# Fitting a minibinder to dihydrofolate reductase

How does a small helical protein get a grip on a surface made largely of loops? This site on bacterial dihydrofolate reductase mixes positive and negative charges with nonpolar side chains and exposed backbone. Burying a polar group costs it its water, so a binder has to balance covering the surface against supplying new hydrogen-bond partners.

The target sequence: MKIILIAAMAKNRVIGRDNAIPWHIPGEQQRFKAITMGHTLIMGRKTFESIGRALPGRKTIIISRNIEYQAKGCLTATSLTEALALCPKEATIFIAGGGEIYRQALEMAEAIYLTVLDREVDGEVLFPEFDPEQLRKISAERVNGPEAYTFSVYQR

The starting binder, 85 residues long: SREREEAIEAVVEAAEGFGPEELREFKEALIEALKSMELEDIKYLKKLFMIYLDAVDDPEKIEVLEEILTVIQEGAEEARRRRRQ

Backbone model:
């Protein structure tokens, strides 16, 4: 079982504001699609509702405290532990947010795939801090454009 | 409102049938329309276009859809500023 956090954040670690993502990063969605295609996504209910549907080609598990929560084309779980129990032993699993789910998954993740904008953005939801000596940056790709960013891979 | 959401859904469904050139024309019209939209409706429009973008493999359509999403996000930022005034 391979657990990877995948996120996009501002320079000040903001990942959300007012239940929405406060930017658009050209190319980031295509990179996300390419990385996650054929694999499992685990996310919280609010993150799923901001996406609006199960993403094609990716098995989606939604975490919600409401045992009766359902979404078409998805599995549901009441905790991260329960969500992971629904996954095959050899699965590759991407944790796609939000902030609380990232925090819970951080210690068990073997990698973080992280897009970081060149600018700060106002917002209340943050990506958790992590120790760069425990999760080493093994690659970084700078992408210039209307919304410049760096895509980095951190690995234990 | 449900009525505005249904109108937005219909617009996006029509856009899903567009080729790249029609999408460019749509983008230009959208710039003006966004000036009068409420923030919550712009957020819904963004969500539907992100779903559309995820389903597309044509590089030319992808390029125009990225431009459309950039315009939508700029519209959302402008609408947020209007609410703060």
């Amino acid at each position: 079982m391979k657990i990877i956090l995948i996120a996009a954040m501002a320079k000040n670690r903001v990942i959300g504001r007012d239940n929405a993502i406060p930017w658009h990063i050209p190319g980031e969605q295509q990179r996300f699609k390419a990385i996650t295609m054929g694999h499992t996504l685990i996310m919280g209910r609010k993150t799923f509702e901001s996406i609006g549907r199960a993403l094609p080609g990716r098995k989606t598990i939604i975490i919600s405290r409401n045992i009766e929560y359902q979404a078409k084309g998805c599995l549901t779980a009441t905790s991260l532990t329960e969500a992971l129990a629904l996954c095959p032993k050899e699965a590759t699993i991407f944790i796609a947010g939000g902030g609380e789910i990232y925090r819970q998954a951080l210690e068990m993740a073997e990698a973080i795939y992280l897009t970081v904008l060149d600018r700060e953005v106002d917002g209340e939801v943050l990506f958790p801090e992590f120790d760069p000596e425990q999760l080493r940056k093994i690659s970084a790709e700078r992408v210039n454009g209307p919304e410049a960013y760096t895509f980095s891979v951190y690995q234990r | 409102s449900r009525e505005r959401e249904e109108a937005i859904e219909a617009v996006v469904e029509a856009a899903e049938g567009f080729g790249p050139e029609e999408l460019r024309e749509f983008k230009e019209a959208l710039i003006e329309a966004l000036k009068s939209m409420e923030l919550e409706d712009i957020k819904y429009l963004k969500k539907l276009f992100m779903i559309y973008l995820d389903a597309v493999d044509d590089p030319e359509k992808i390029e125009v859809l990225e431009e459309i999403l950039t315009v939508i996000q700029e519209g959302a930022e402008e609408a947020r500023r209007r609410r703060r005034q």

The binder meets the target with helices 3 and 4 and the loop between them. Every replacement is made in the binder, on the best design so far, and judged against that design. All structures and binding effects here come from computation, and none has been measured.

## 1. L39Y

L39Y, in helix 3, is predicted to stabilize the complex. Leucine has no steady contact with the target, whereas tyrosine packs against the target's D18 and hydrogen-bonds to it. The extra reach and polar tip probably suit this acidic loop residue. The binder's R80 also gains a salt bridge to target D122. Y39 is carried forward.

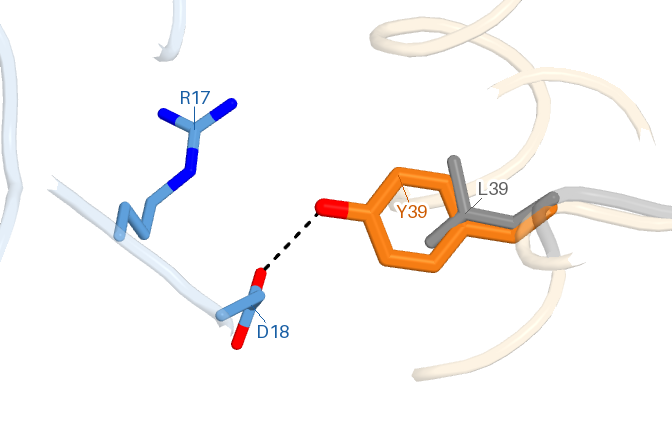
L39Y beside target R17 and D18, with the old side chain in gray, the new one in orange and target residues in blue. Each close-up shows one of several predicted models, with close polar atoms joined by dashes; the text goes by what most predictions agree on, which may be fewer bonds.

## 2. R84K

With R84K, near the end of helix 4, predicted affinity is essentially unchanged. Arginine only grazes the target's D122, and lysine makes no lasting contact, so there seems to be little at stake. R84 stays.

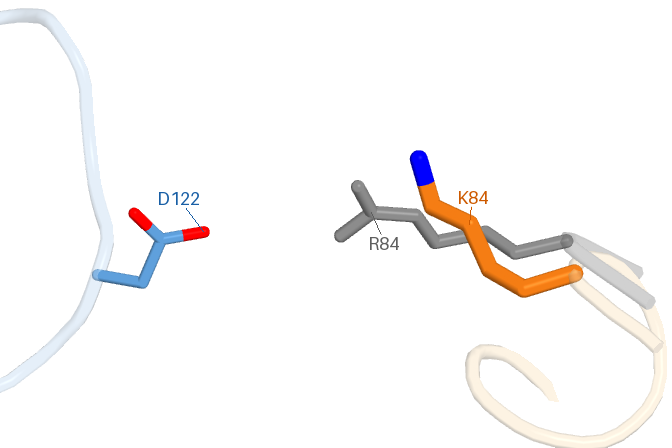
R84K with target D122.

## 3. K46R

The K46R mutant underperforms badly in silico. From helix 3, lysine hydrogen-bonds to the backbone of target I21 and W23. Arginine keeps the charge but loses those bonds, lying against target I21 and P22 instead. Binder residues Y39 and K43 also leave the target's D18 for I21. The broad, flat guanidinium group apparently cannot fit where lysine's compact amine does, and K46 is retained.

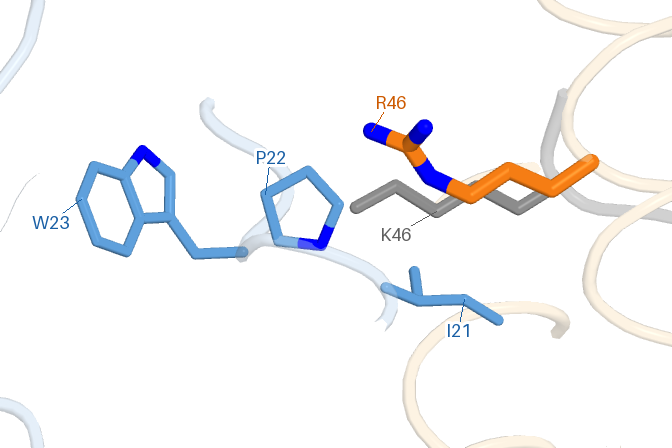
K46R with target I21, P22 and W23.

## 4. Q73F

When helix 4 receives Q73F, the modelled interface deteriorates sharply. Glutamine rests against target W23 and H24, and phenylalanine extends that packing to P22. But two hydrogen bonds disappear: binder Y39 to target D18, and binder K46 to the backbone of target W23. The rigid ring may disturb its neighbors more than the added packing can repay. The replacement is dropped.

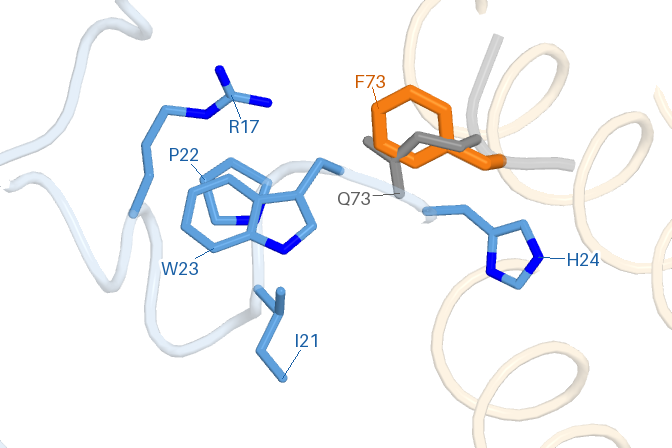
Q73F near target P22, W23 and H24.

## 5. E77W

E77W, one turn further along helix 4, is computed to be strongly unfavorable. Glutamate forms a salt bridge with the target's R17, which tryptophan merely brushes. The bridge from binder R80 to target D122 goes too. Lost charge pairing is a likely cause, though this mutant alone cannot separate it from added bulk. E77 stays.

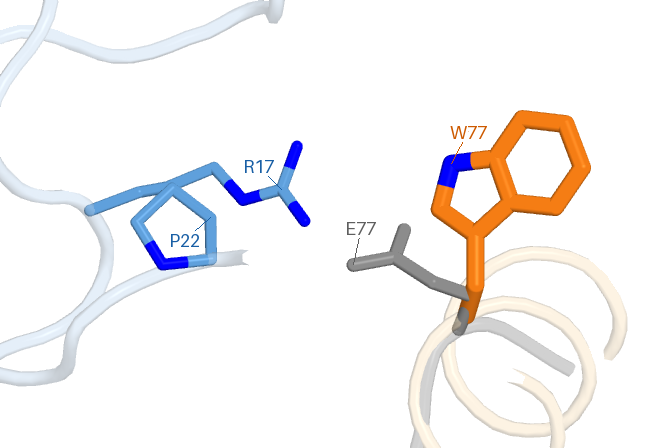
E77W with target R17 and P22.

## 6. E77M

Predicted affinity is much lower with E77M. Methionine finds no stable contact to replace the salt bridge to target R17, and binder R80 again loses target D122. Since a slim, flexible side chain fares as poorly as tryptophan, the missing carboxylate is a better explanation than size. This mutant is set aside too.

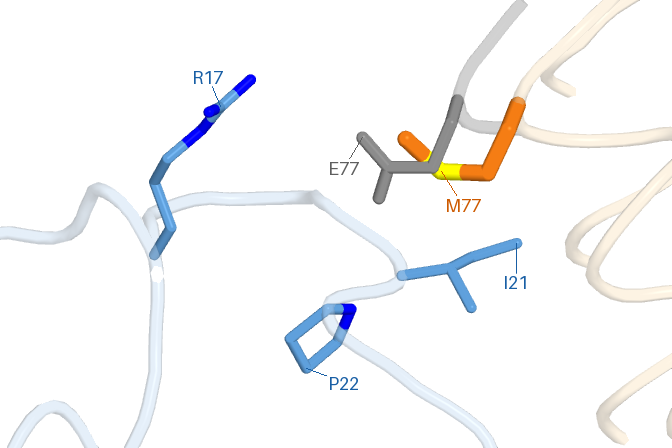
E77M with target R17, I21 and P22.

## 7. R80K

R80K, in helix 4, is predicted to destabilize the complex severely. Arginine packs against the target's R17 despite their like charges, and forms salt bridges with target D18 and D122. Lysine keeps only the unfavorable closeness to R17, while binder Y39 and K43 shift from target D18 to I21. A guanidinium group can stack on another arginine and donate hydrogen bonds in several directions, which plausibly explains why charge alone is insufficient. R80 is kept.

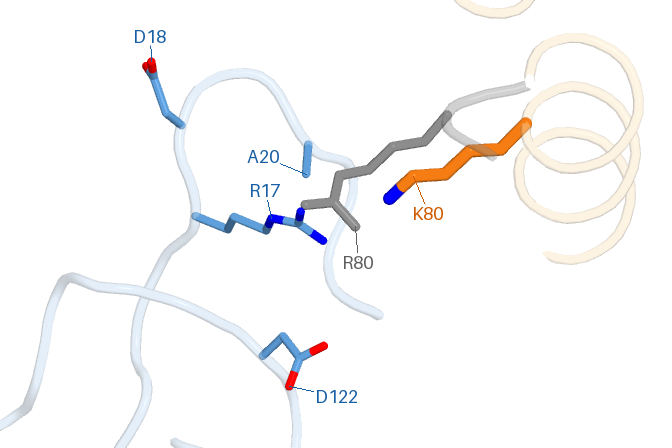
R80K among target R17, D18, A20 and D122.

## 8. E77D

The E77D mutant performs about as well in silico as the best design so far. Aspartate is one methylene shorter than glutamate but still forms the salt bridge to target R17, supporting the idea that charge matters more than length here. With no gain, the design keeps E77.

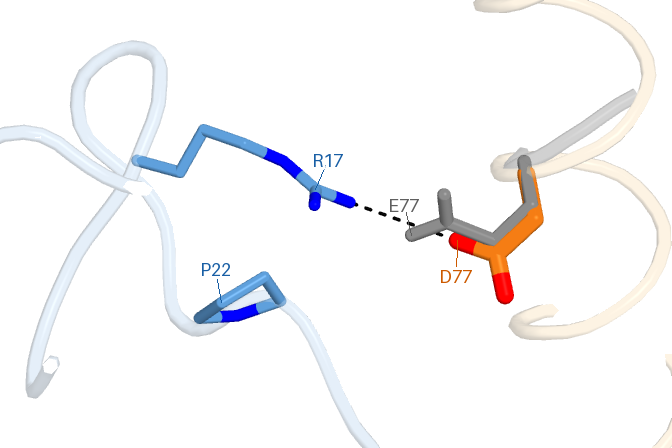
E77D with target R17 and P22.

## 9. E66D

The modelled interface improves with E66D in helix 4. Both acids hydrogen-bond to target H24 and the backbone of G27, and both pack against P26, so the contacts do not explain the gain. One possibility is that the shorter side chain gives up less freedom on binding. D66 joins Y39 in the best design so far.

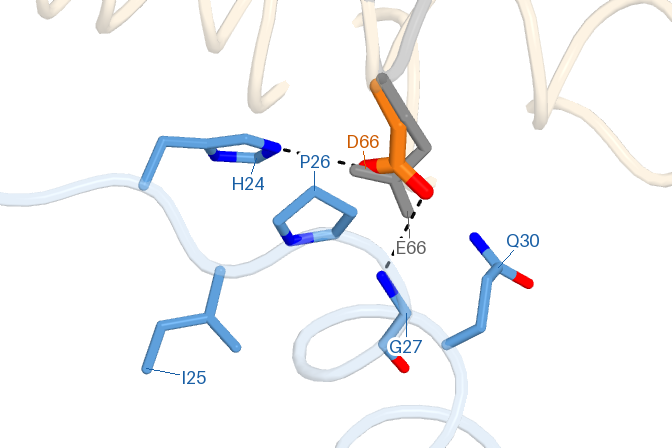
E66D beside target H24, P26 and G27.

## 10. E77R

E77R is computed to be unfavorable. Reversing the charge removes the salt bridge to target R17 and puts the new arginine near another positive residue, target R119. This fits a preference for an acid, although the contacts leave unclear why the penalty is milder than with tryptophan or methionine. E77 remains.

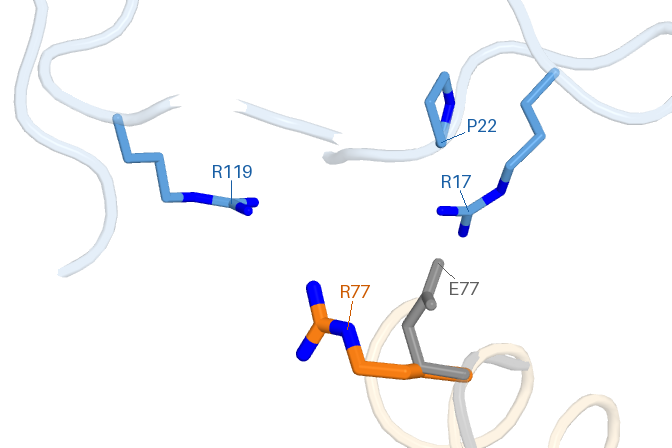
E77R with target R17, P22 and R119.

## 11. V56N

V56N, in the loop between helices 3 and 4, underperforms by a wide margin in silico. Valine only lightly touches target Q30 and K33, and the mutant cannot be placed on the target with confidence, so there are no reliable new contacts to interpret. Valine might help shape the binder's own loop, but that is conjecture. V56 stays.

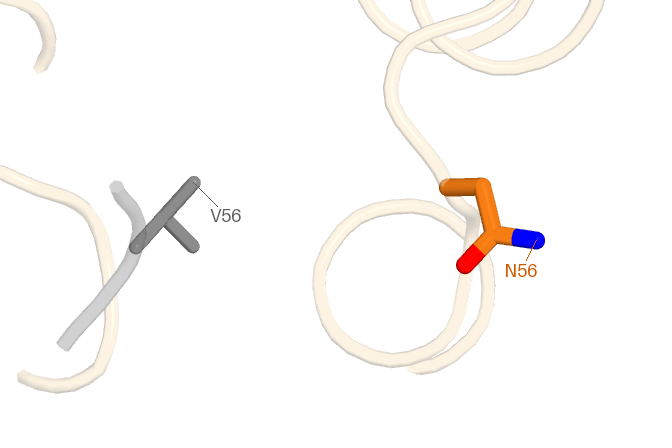
V56N laid onto the earlier design's pose, with no target residue close enough to be drawn.

## 12. K46A

Predicted affinity is far lower for K46A. Alanine touches target I21 but cannot make lysine's hydrogen bonds to the backbone of I21 and W23. Binder Y39 and K43 again move from target D18 to I21, and a new bond from binder Q73 to the backbone of target H24 does not compensate. With both a larger and a smaller residue losing the same bonds, lysine's precisely placed amine looks important, and it stays.

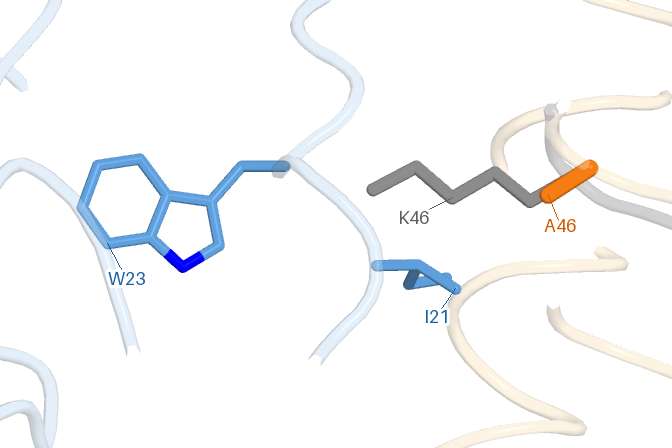
K46A with target I21 and W23.

## 13. A55L

A55L, at the end of helix 3, has no clear effect on the modelled interface's overall quality. Alanine skims target K33, while leucine packs on target P56. The added nonpolar contact may be too peripheral to matter, and A55 is retained.

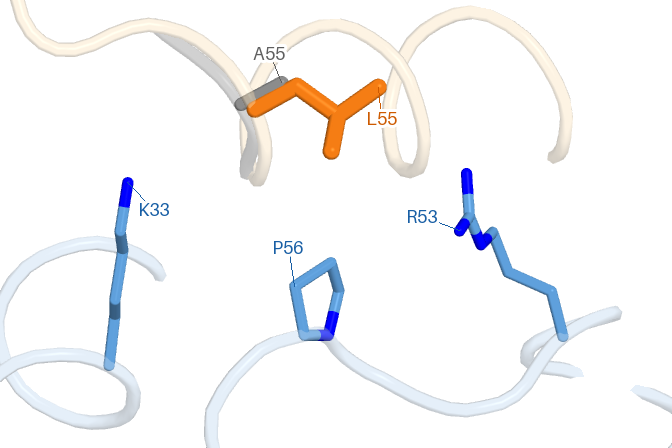
A55L with target K33, R53 and P56.

## 14. D57Y

The loop replacement D57Y is computed to be roughly neutral. Aspartate's salt bridge with target K33 gives way to tyrosine packing against the same residue. Lysine offers a hydrocarbon stem as well as a charge, and the two ways of engaging it seem comparable here. D57 stays.

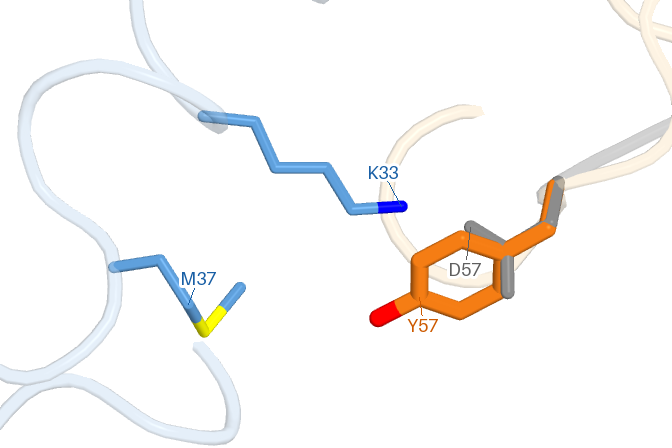
D57Y with target K33 and M37.

## 15. I51Q

The I51Q mutant, changed in helix 3, outperforms the best design so far in silico. Isoleucine packs against target R53. Glutamine preserves that contact and adds a hydrogen bond to the backbone of the target's own I51. The amide probably helps by satisfying a polar group that a hydrocarbon cannot. Q51 is carried forward.

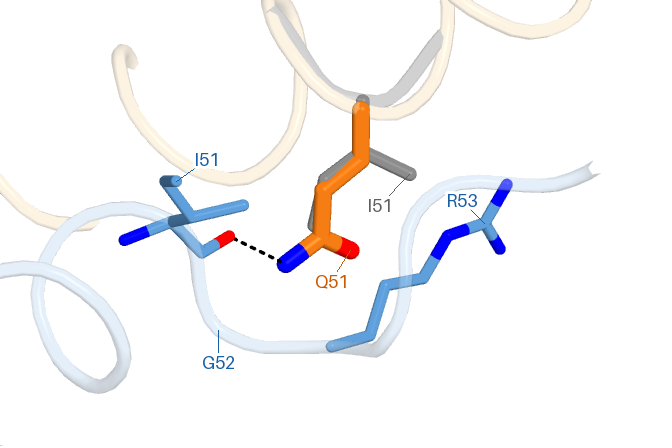
Binder replacement I51Q with target I51, G52 and R53.

## 16. D54Q

D54Q, in helix 3, is predicted to destabilize the complex. Glutamine keeps the backbone hydrogen bond to target K33, bonds to target Q29 and packs on target L55, but gives up aspartate's salt bridge to target R58. Binder M50 and V56 also lose their backbone hydrogen bonds to target Q29 and K33, respectively. The new contacts apparently cannot offset these losses, so D54 is kept.

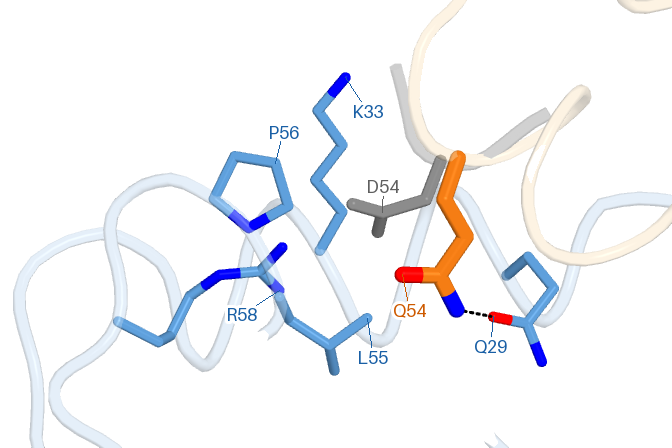
D54Q among target Q29, K33, L55, P56 and R58.

## What this target wants

The best design overall combines L39Y, E66D and I51Q. It has a confidently modelled interface and far outperforms the starting binder in silico.

Its sequence: SREREEAIEAVVEAAEGFGPEELREFKEALIEALKSMEYEDIKYLKKLFMQYLDAVDDPEKIEVLDEILTVIQEGAEEARRRRRQ

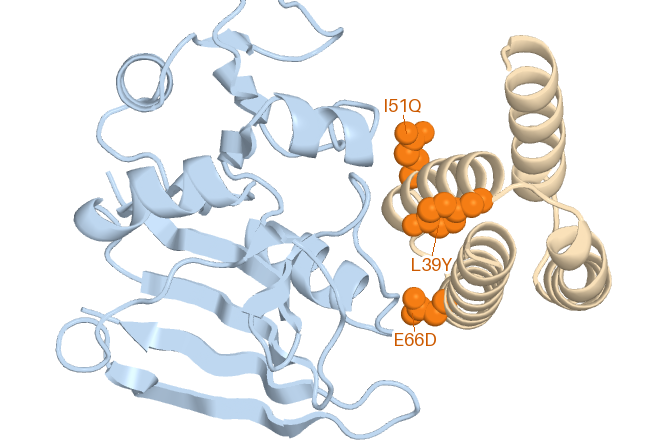
The final complex, with the target in pale blue, the binder in pale orange and the side chains that differ from the start as orange spheres.

On binder helix 3, the predictions favor well-placed hydrogen-bonding groups: tyrosine at 39 for target D18, lysine at 46 for the backbone of target I21 and W23, and glutamine at 51 for the backbone of target I51. Binder K43 and K47 also bond to the target's backbone, and M50, L53, I62 and L69 supply packing, though none of these was varied.

The predictions also favor aspartate at binder position 54 for target R58, aspartate over glutamate at 66 beside target H24 and G27, either acid at 77 for target R17, and arginine at 80 against target R17 and D18. Binder positions 55, 57 and 84 tolerate the alternatives tried.

They disfavor removing the negative charge at 54 or 77, putting phenylalanine at 73 and replacing V56 with asparagine. They also caution against treating lysine and arginine as interchangeable at 46 and 80, where shape appears to matter along with charge.